Sequence changes in a minibinder against a DUF1330 domain-containing protein

The target is a bacterial DUF1330 domain-containing protein.

Target sequence: MAKAYVVAMLKINDAQAMGPYMTAVETTVTDHGGRYLVRGGAQHYTEGDPNPVAVVLEFPDSDSAIEWKSSGAYQEILPFRLDNSEGPLVICDGV

Starting binder, the first template: GLSEESRKILKEYLPLIRDYLREEGVSEKDVDIIIKGMELVMNGQFSADDAVFYAYSNITEYKGDYKFYKEIIELMEKIEEKVKKLQ

In silico complex, binder last:
């Protein structure tokens, strides 16, 4: 099965308010077999004025990524991200 | 972007910031992560909030400590303030 990827481009509006998200999110990812590949790394080239914080997660398959996204542990902290940042996020298949 | 001269001036503060973080007990790996976030503010890529998110998300030893988190916020805000004064 192809791996799955979460790809996001974020602008952080209130990092202080995101504390619970930042504290807990990595454990929610690793509990479902995921890992970070990009977490705010410097952007060396841009088109279209993207948001400044790139995030890429890798999961072993799409079922794992979807289970992570719908999990109780993630859903508890998700509002802290949604309320205090903006930008697109997608879960998609790898090659 | 900051001018080359402004970046040179701000880079002179980085050793002092490293010393401060070391005095606070931050490991060398986590110091490097925090400094990278500061460089991205200096380059104009990050706001202070972006840099705090980056640093706190990537540090390995100080997660979950509200006091340390508050200190990172204050430090990033000071850098952003100095960047604005050089504009």
């Amino acid at each position: 099965m192809a791996k799955a990827y979460v790809v996001a481009m974020l602008k952080i509006n209130d990092a202080q308010a995101m504390g619970p998200y930042m504290t807990a999110v990595e454990t929610t990812v690793t509990d479902h077999g995921g890992r970070y590949l990009v977490r705010g790394g410097a952007q060396h080239y841009t088109e279209g004025d993207p948001n400044p914080v790139a995030v890429v997660l890798e999961f072993p398959d799409s079922d794992s990524a979807i289970e992570w996204k719908s999990s109780g542990a993630y859903q508890e902290i998700l509002p802290f991200r949604l309320d205090n940042s903006e930008g697109p996020l997608v879960i998609c298949d790898g090659v | 972007g900051l001018s080359e001269e402004s970046r040179k001036i701000l880079k002179e503060y980085l050793p002092l910031i490293r010393d401060y973080l070391r005095e606070e007990g931050v490991s060398e790996k986590d110091v490097d992560i925090i400094i990278k976030g500061m460089e991205l503010v200096m380059n104009g890529q990050f706001s202070a909030d972006d840099a705090v998110f980056y640093a706190y998300s990537n540090i390995t030893e100080y997660k979950g400590d509200y006091k340390f988190y508050k200190e990172i916020i204050e430090l990033m805000e000071k850098i952003e303030e100095k960047v604005k004064k050089l504009q």

Every structure and every verdict on binding below comes from computation; nothing here has been measured at the bench.

1. Change: D50E. Predicted effect on the binder's hold on the target: tighter, by a plain margin. Residue 50 sits in the binder's helix 3. Asp50 uses its side chain to hydrogen-bond the backbone of the target's Ile12, and it rests against Ile12, Pro52 and Val53. Glu50 does all of this too. It carries the same negative charge on a side chain one carbon longer, and I infer that the extra reach suits this spot. The one contact lost is elsewhere, between binder Gln45 and target Gln43. Glu50 enters the template.

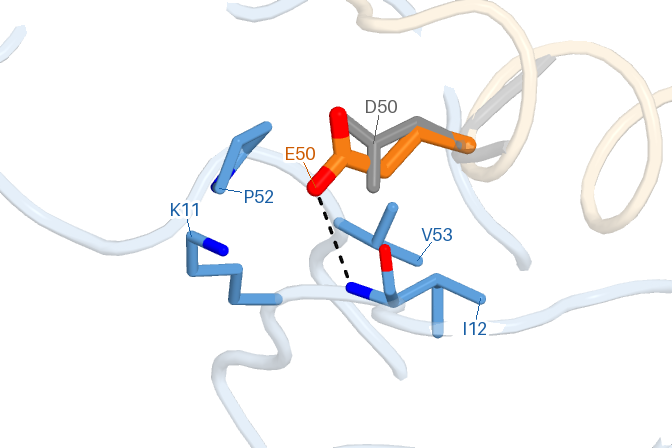
Close-up of D50E, with the old side chain in gray, the new one in orange and target residues Lys11, Ile12, Pro52 and Val53 in blue. In every panel, a dashed line is a polar contact in that particular model; the text goes by what most predictions agree on, which may be fewer bonds.

2. I'd call N58P a predicted loser for binding the target, by a plain margin. Asn58, also in helix 3, hydrogen-bonds through its side chain to both the backbone and the side chain of the target's Arg39, and lies against that residue. Pro58 keeps no lasting contact. Its neighbor Ser57 loses its own backbone hydrogen bond to Arg39, and Tyr69 loses one to the backbone of Ala15, while Phe53 gains contact with Val55. Proline can't supply the usual backbone hydrogen bond within a helix, so a local disturbance of helix 3 is a fair inference. Asn58 stays.

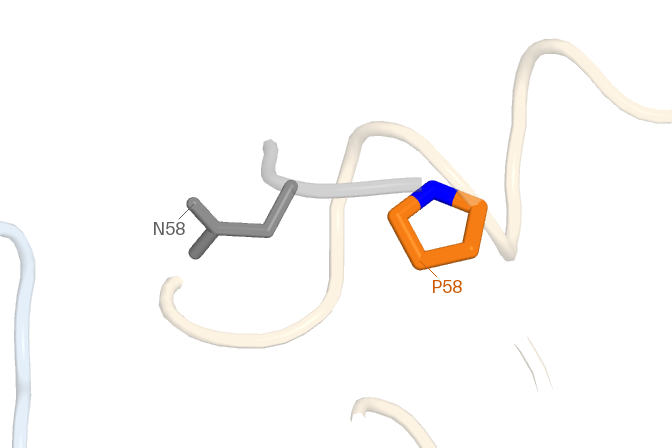
Close-up of N58P, with the old binder laid onto the new pose; no target residue is close enough to be drawn.

3. Checked E50M in silico; it looks like a severe binder downgrade. Glu50 is the residue gained in the first round, with its side-chain hydrogen bond to the backbone of Ile12 and its contacts with Ile12, Pro52 and Val53. For Met50 the model never settles on a placement worth trusting, so there are no new contacts to interpret. Methionine has neither charge nor hydrogen-bonding ability to replace what glutamate offers, which probably counts against it here. The template keeps Glu50.

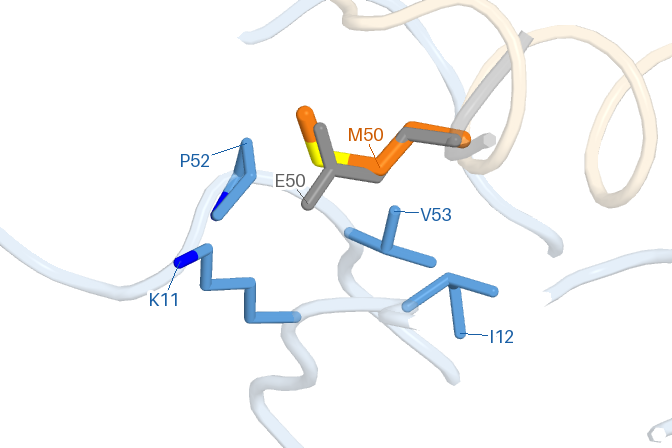
Close-up of E50M, with target residues Lys11, Ile12, Pro52 and Val53 drawn.

4. Substitution set F53M; predicted standing against the template: well below it. Phe53 in helix 3 sits among the target's Ile12, Met18, Met22 and Val53. Met53 holds on to the first three and picks up Ala15, but gives up Val53. Around it, Leu40 leaves Ala42, Phe46 leaves Val53 and Asp49 leaves Asn13, although Ser57 and Tyr66 gain contacts. Methionine is greasy but has no aromatic ring, and the ring may be what this pocket rewards. The contacts alone don't account for so large a drop. Phe53 remains.

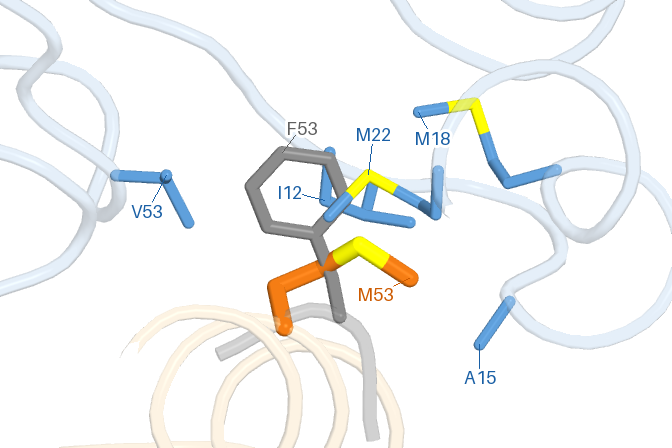
Close-up of F53M, with target residues Ile12, Ala15, Met18, Met22 and Val53 drawn.

5. Change: Y56H. Predicted effect on the binder's hold on the target: neither tighter nor looser. Tyr56, one more helix 3 residue, touches the target's Met22 and hydrogen-bonds to Thr23. His56 does both and also reaches Gly19. Both side chains pair an aromatic ring with a polar group, which plausibly explains why the exchange costs nothing and earns nothing. The template goes on with Tyr56.

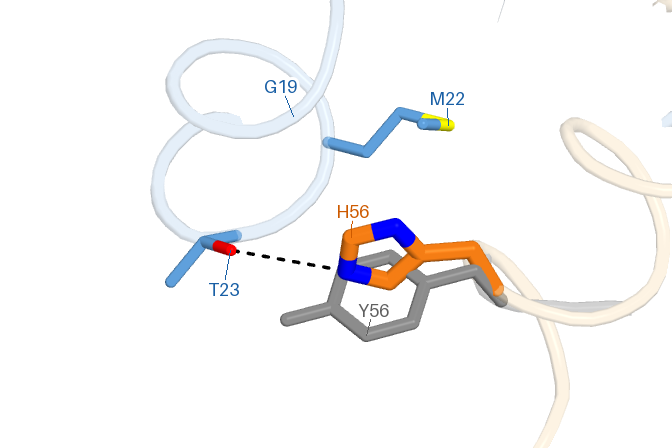
Close-up of Y56H, with target residues Gly19, Met22 and Thr23 drawn.

6. I'd call F53I a predicted loser for binding the target, plainly though not drastically. This is the position of the fourth round, and the new contacts are much the same: Ile53 meets Ile12, Ala15, Met18 and Met22 and lets go of Val53. Elsewhere, Gln45 loses its hydrogen bond to the backbone of Gln43, Asp49 its contact with Asn13, and Tyr56 its hydrogen bond to Thr23. Isoleucine is smaller than phenylalanine and also lacks the ring, so it probably fills the space less well. Phe53 stays.

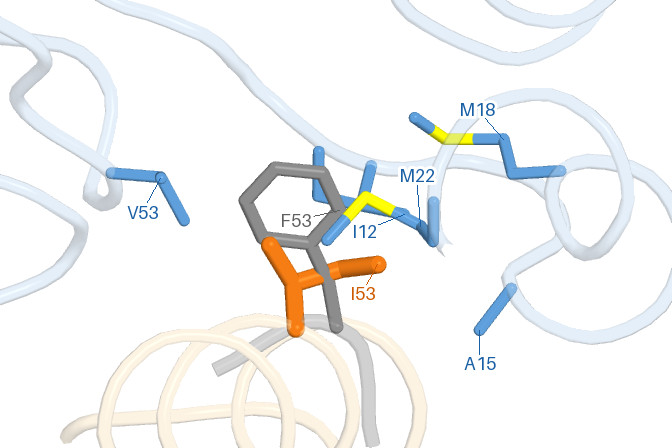
Close-up of F53I, with target residues Ile12, Ala15, Met18, Met22 and Val53 drawn.

7. Checked E50Q in silico; it looks like a binder downgrade, and a large one. Gln50 still lies against Pro52 and Val53, but the hydrogen bond to the backbone of Ile12 is gone, and so is the contact with Ile12 itself. Other parts of the interface shift both ways: Lys63 forms a salt bridge with the target's Glu26, for instance, while Phe46 loses Val53. Glutamine is nearly the size and shape of glutamate but uncharged, so the negative charge itself seems to matter here. Glu50 is retained.

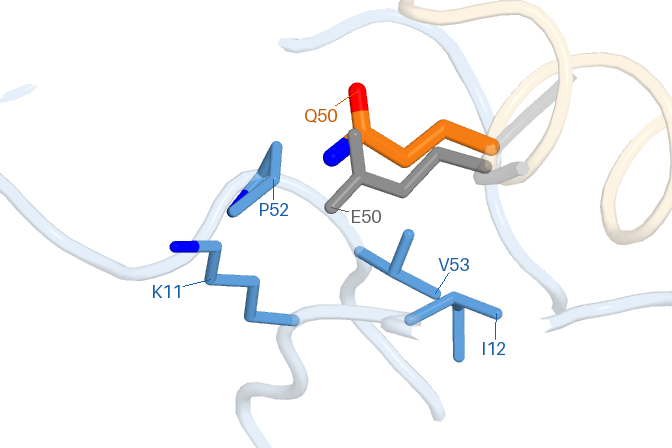
Close-up of E50Q, with target residues Lys11, Ile12, Pro52 and Val53 drawn.

8. Substitution set F46H/D65N; predicted standing against the template: plainly above it. Both positions are in loops. Phe46 lies against the target's Pro52 and Val53; His46 keeps Pro52, loses Val53, and gains a side-chain hydrogen bond to the backbone of Gly40. Residue 65 has no lasting contact with the target as either Asp or Asn. Nearby, Gln45 reaches Ala42, Phe53 reaches Val55 and Tyr54 reaches Gly41, while Asp49 loses Asn13. Histidine can form a hydrogen bond that phenylalanine can't, which may help, but the two replacements came together and the credit can't be divided. Both join the template.

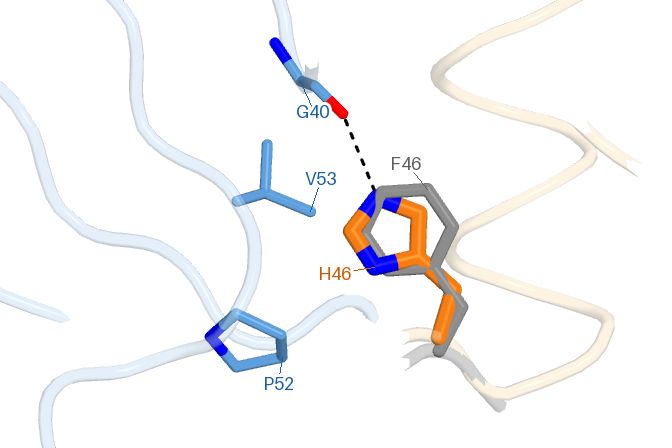
Close-up of F46H, with target residues Gly40, Pro52 and Val53 drawn.

9. Change: E50D. Predicted effect on the binder's hold on the target: plainly looser. This puts the original residue back at position 50, now alongside His46 and Asn65. Asp50 still hydrogen-bonds to the backbone of Ile12 and touches Pro52 and Val53, but no longer lies against Ile12. Tyr56 also loses its hydrogen bond to Thr23, and Asn58 the one to Arg39's side chain. The shorter side chain probably falls a little short, which agrees with the first round. Glu50 holds its place.

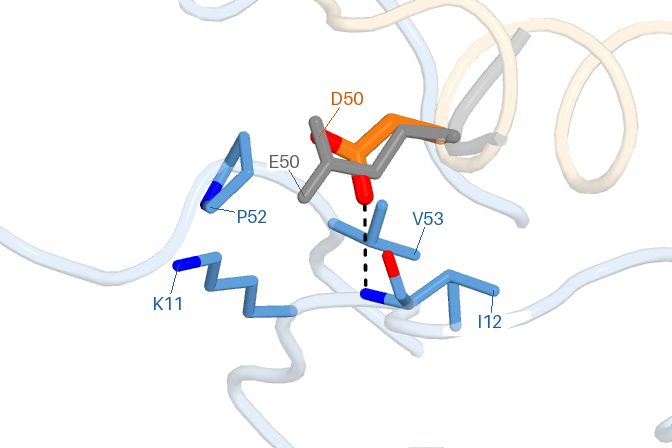
Close-up of E50D, with target residues Lys11, Ile12, Pro52 and Val53 drawn.

10. I'd call T60P a predicted loser for binding the target, and a heavy one. Residue 60 is in the loop after helix 3 and has no lasting contact with the target, before or after. The visible losses are at its neighbors: Phe53 leaves Val55, and Asn58 drops its hydrogen bond to Arg39's side chain. Proline restricts the backbone, so the loop may no longer present helix 3 as well, but those two contacts don't explain the size of the fall. Thr60 stays.

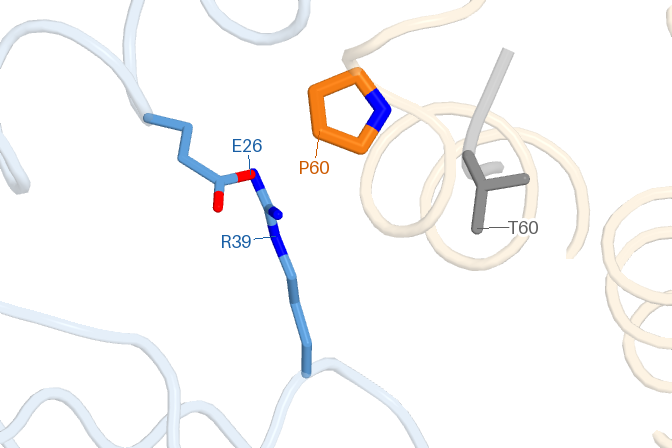
Close-up of T60P, with the old binder laid onto the new pose and target residues Glu26 and Arg39 drawn.

11. Checked S57N in silico; it looks like a steep binder downgrade. Ser57 in helix 3 makes a backbone hydrogen bond to the target's Arg39 and rests against it. Asn57 keeps that hydrogen bond, since it doesn't depend on the side chain, but trades the contact with Arg39 for one with Met22. Asparagine is bulkier than serine, and there may be little room for it here, though the modest change in contacts leaves most of the drop unexplained. The template retains Ser57.

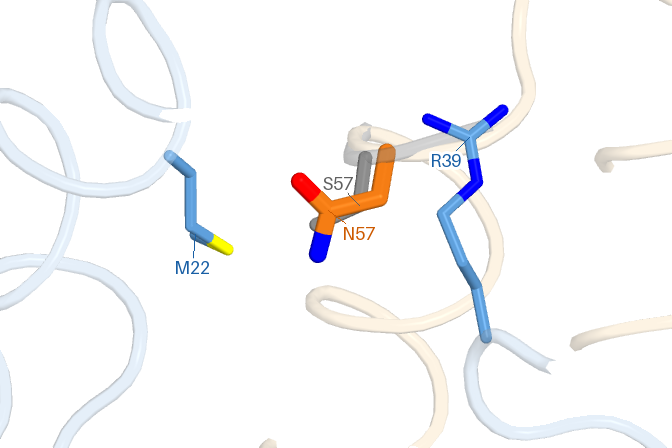
Close-up of S57N, with target residues Met22 and Arg39 drawn.

12. Substitution set D49L; predicted standing against the template: far below it. Asp49, at the start of helix 3, touches the target's Ile12, Asp14 and Ala15 and hydrogen-bonds through its side chain to the backbone of Ala15, despite the like charge of Asp14 close by. Leu49 keeps only Ile12. Glu50 loses both its hydrogen bond and its contact with Ile12, and His46 loses Pro52. Leucine's side chain can't hydrogen-bond, and that loss seems to outweigh any relief from removing the like charge. Asp49 remains.

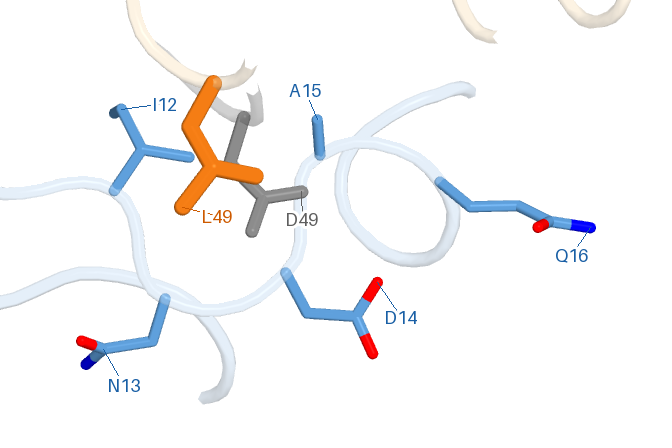
Close-up of D49L, with target residues Ile12, Asn13, Asp14, Ala15 and Gln16 drawn.

13. Change: N58Y. Predicted effect on the binder's hold on the target: much looser. Tyr58 still hydrogen-bonds to the backbone of Arg39 and lies against that residue, but the hydrogen bond to Arg39's side chain disappears. Ser57 gains one to Arg39 in the same model. Tyrosine is far larger than asparagine, so crowding is a possible cause, but the contacts don't show it. Asn58 is kept.

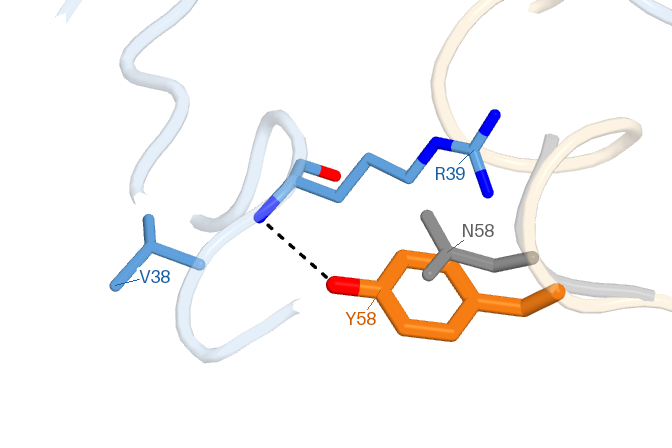
Close-up of N58Y, with target residues Val38 and Arg39 drawn.

14. I'd call N58D a predicted loser for binding the target, again by a wide margin. Asp58 has no lasting contact with the target, so everything Asn58 does at Arg39 is lost, and Tyr69 also comes away from Met22. Aspartate is about the size of asparagine and its charge is opposite to arginine's, so one might expect it to do well. That it doesn't suggests the neutral amide is what suits this position, though the contacts don't say why. Asn58 stays once more.

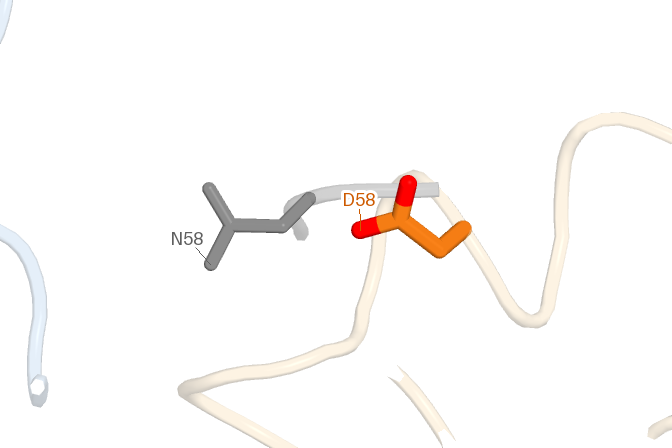
Close-up of N58D, with the old binder laid onto the new pose; no target residue is close enough to be drawn.

15. Checked Y69F in silico; it looks like a clear binder upgrade. Tyr69 in helix 4 lies against the target's Gln16, Gly19 and Met22 and hydrogen-bonds through its side chain to the backbone of Ala15. Phe69 gives up that hydrogen bond and keeps the other contacts, while Lys70 next door gains a hydrogen bond to Gln16. The replacement removes only a hydroxyl, so a less polar ring probably suits this surface better. Phe69 goes into the template.

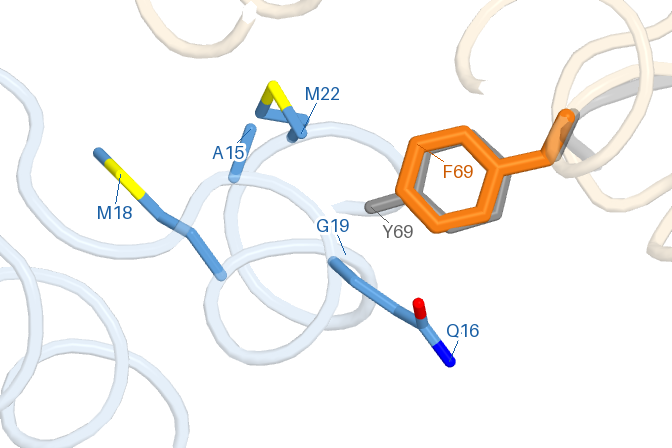
Close-up of Y69F, with target residues Ala15, Gln16, Met18, Gly19 and Met22 drawn.

16. Substitution set S47D/I73V; predicted standing against the template: level with it. Ser47, in the loop before helix 3, only grazes the target's Ile12; Asp47 grazes Ile12 and Lys11. In helix 4, Val73 rests against Gln16 just as Ile73 does. Tyr56 gains contact with Thr23, while Glu50 loses its hydrogen bond to the backbone of Ile12. Slight contact at one site and a conservative exchange at the other fit a flat result, though two small opposing effects could also cancel. Ser47 and Ile73 stay.

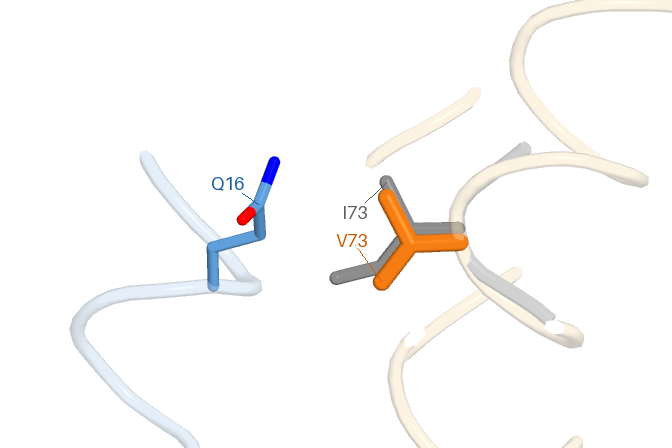
Close-up of I73V, with target residue Gln16 drawn.

The best design of the run is therefore the starting binder with D50E, F46H/D65N and Y69F, and it is predicted to bind far better than the start.

Final sequence: GLSEESRKILKEYLPLIRDYLREEGVSEKDVDIIIKGMELVMNGQHSADEAVFYAYSNITEYKGNYKFFKEIIELMEKIEEKVKKLQ

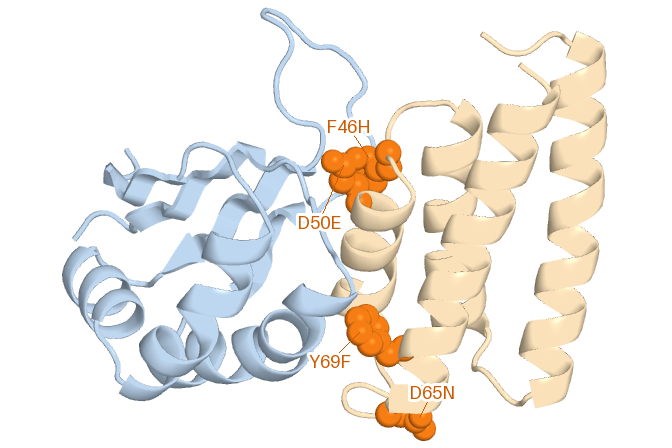
The whole final complex, with the target in pale blue, the binder in pale orange and the side chains that differ from the start as orange spheres.

What this target wants from a binder, as far as the predictions go, is a well-ordered helix 3 with specific side chains along it. Position 50 favors glutamate: aspartate is the closest substitute but weaker, and losing the charge is costly. Position 49 favors aspartate over leucine, consistent with its hydrogen bond to the backbone of Ala15. Position 53 favors phenylalanine over methionine or isoleucine, in a greasy pocket formed largely by Ile12, Met18 and Met22.

Around Arg39, the predictions favor a small serine at 57 and asparagine at 58, where proline, tyrosine and aspartate all do worse. Position 56 is more forgiving and takes tyrosine or histidine. In helix 4, position 69 favors a plain aromatic ring over one with a hydroxyl. Histidine at 46 looks useful beside Gly40 and Pro52, but it was only tried together with Asn65, so its own share is unknown. Positions 47 and 73 tolerated their joint change, which leaves each one's separate effect open.

The things to avoid are proline in or just after helix 3, uncharged side chains at 50, and extra bulk at 57 or 58. A hydrogen bond is not always worth keeping, as position 69 shows, and a side chain that keeps most of its contacts can still be predicted to bind much worse.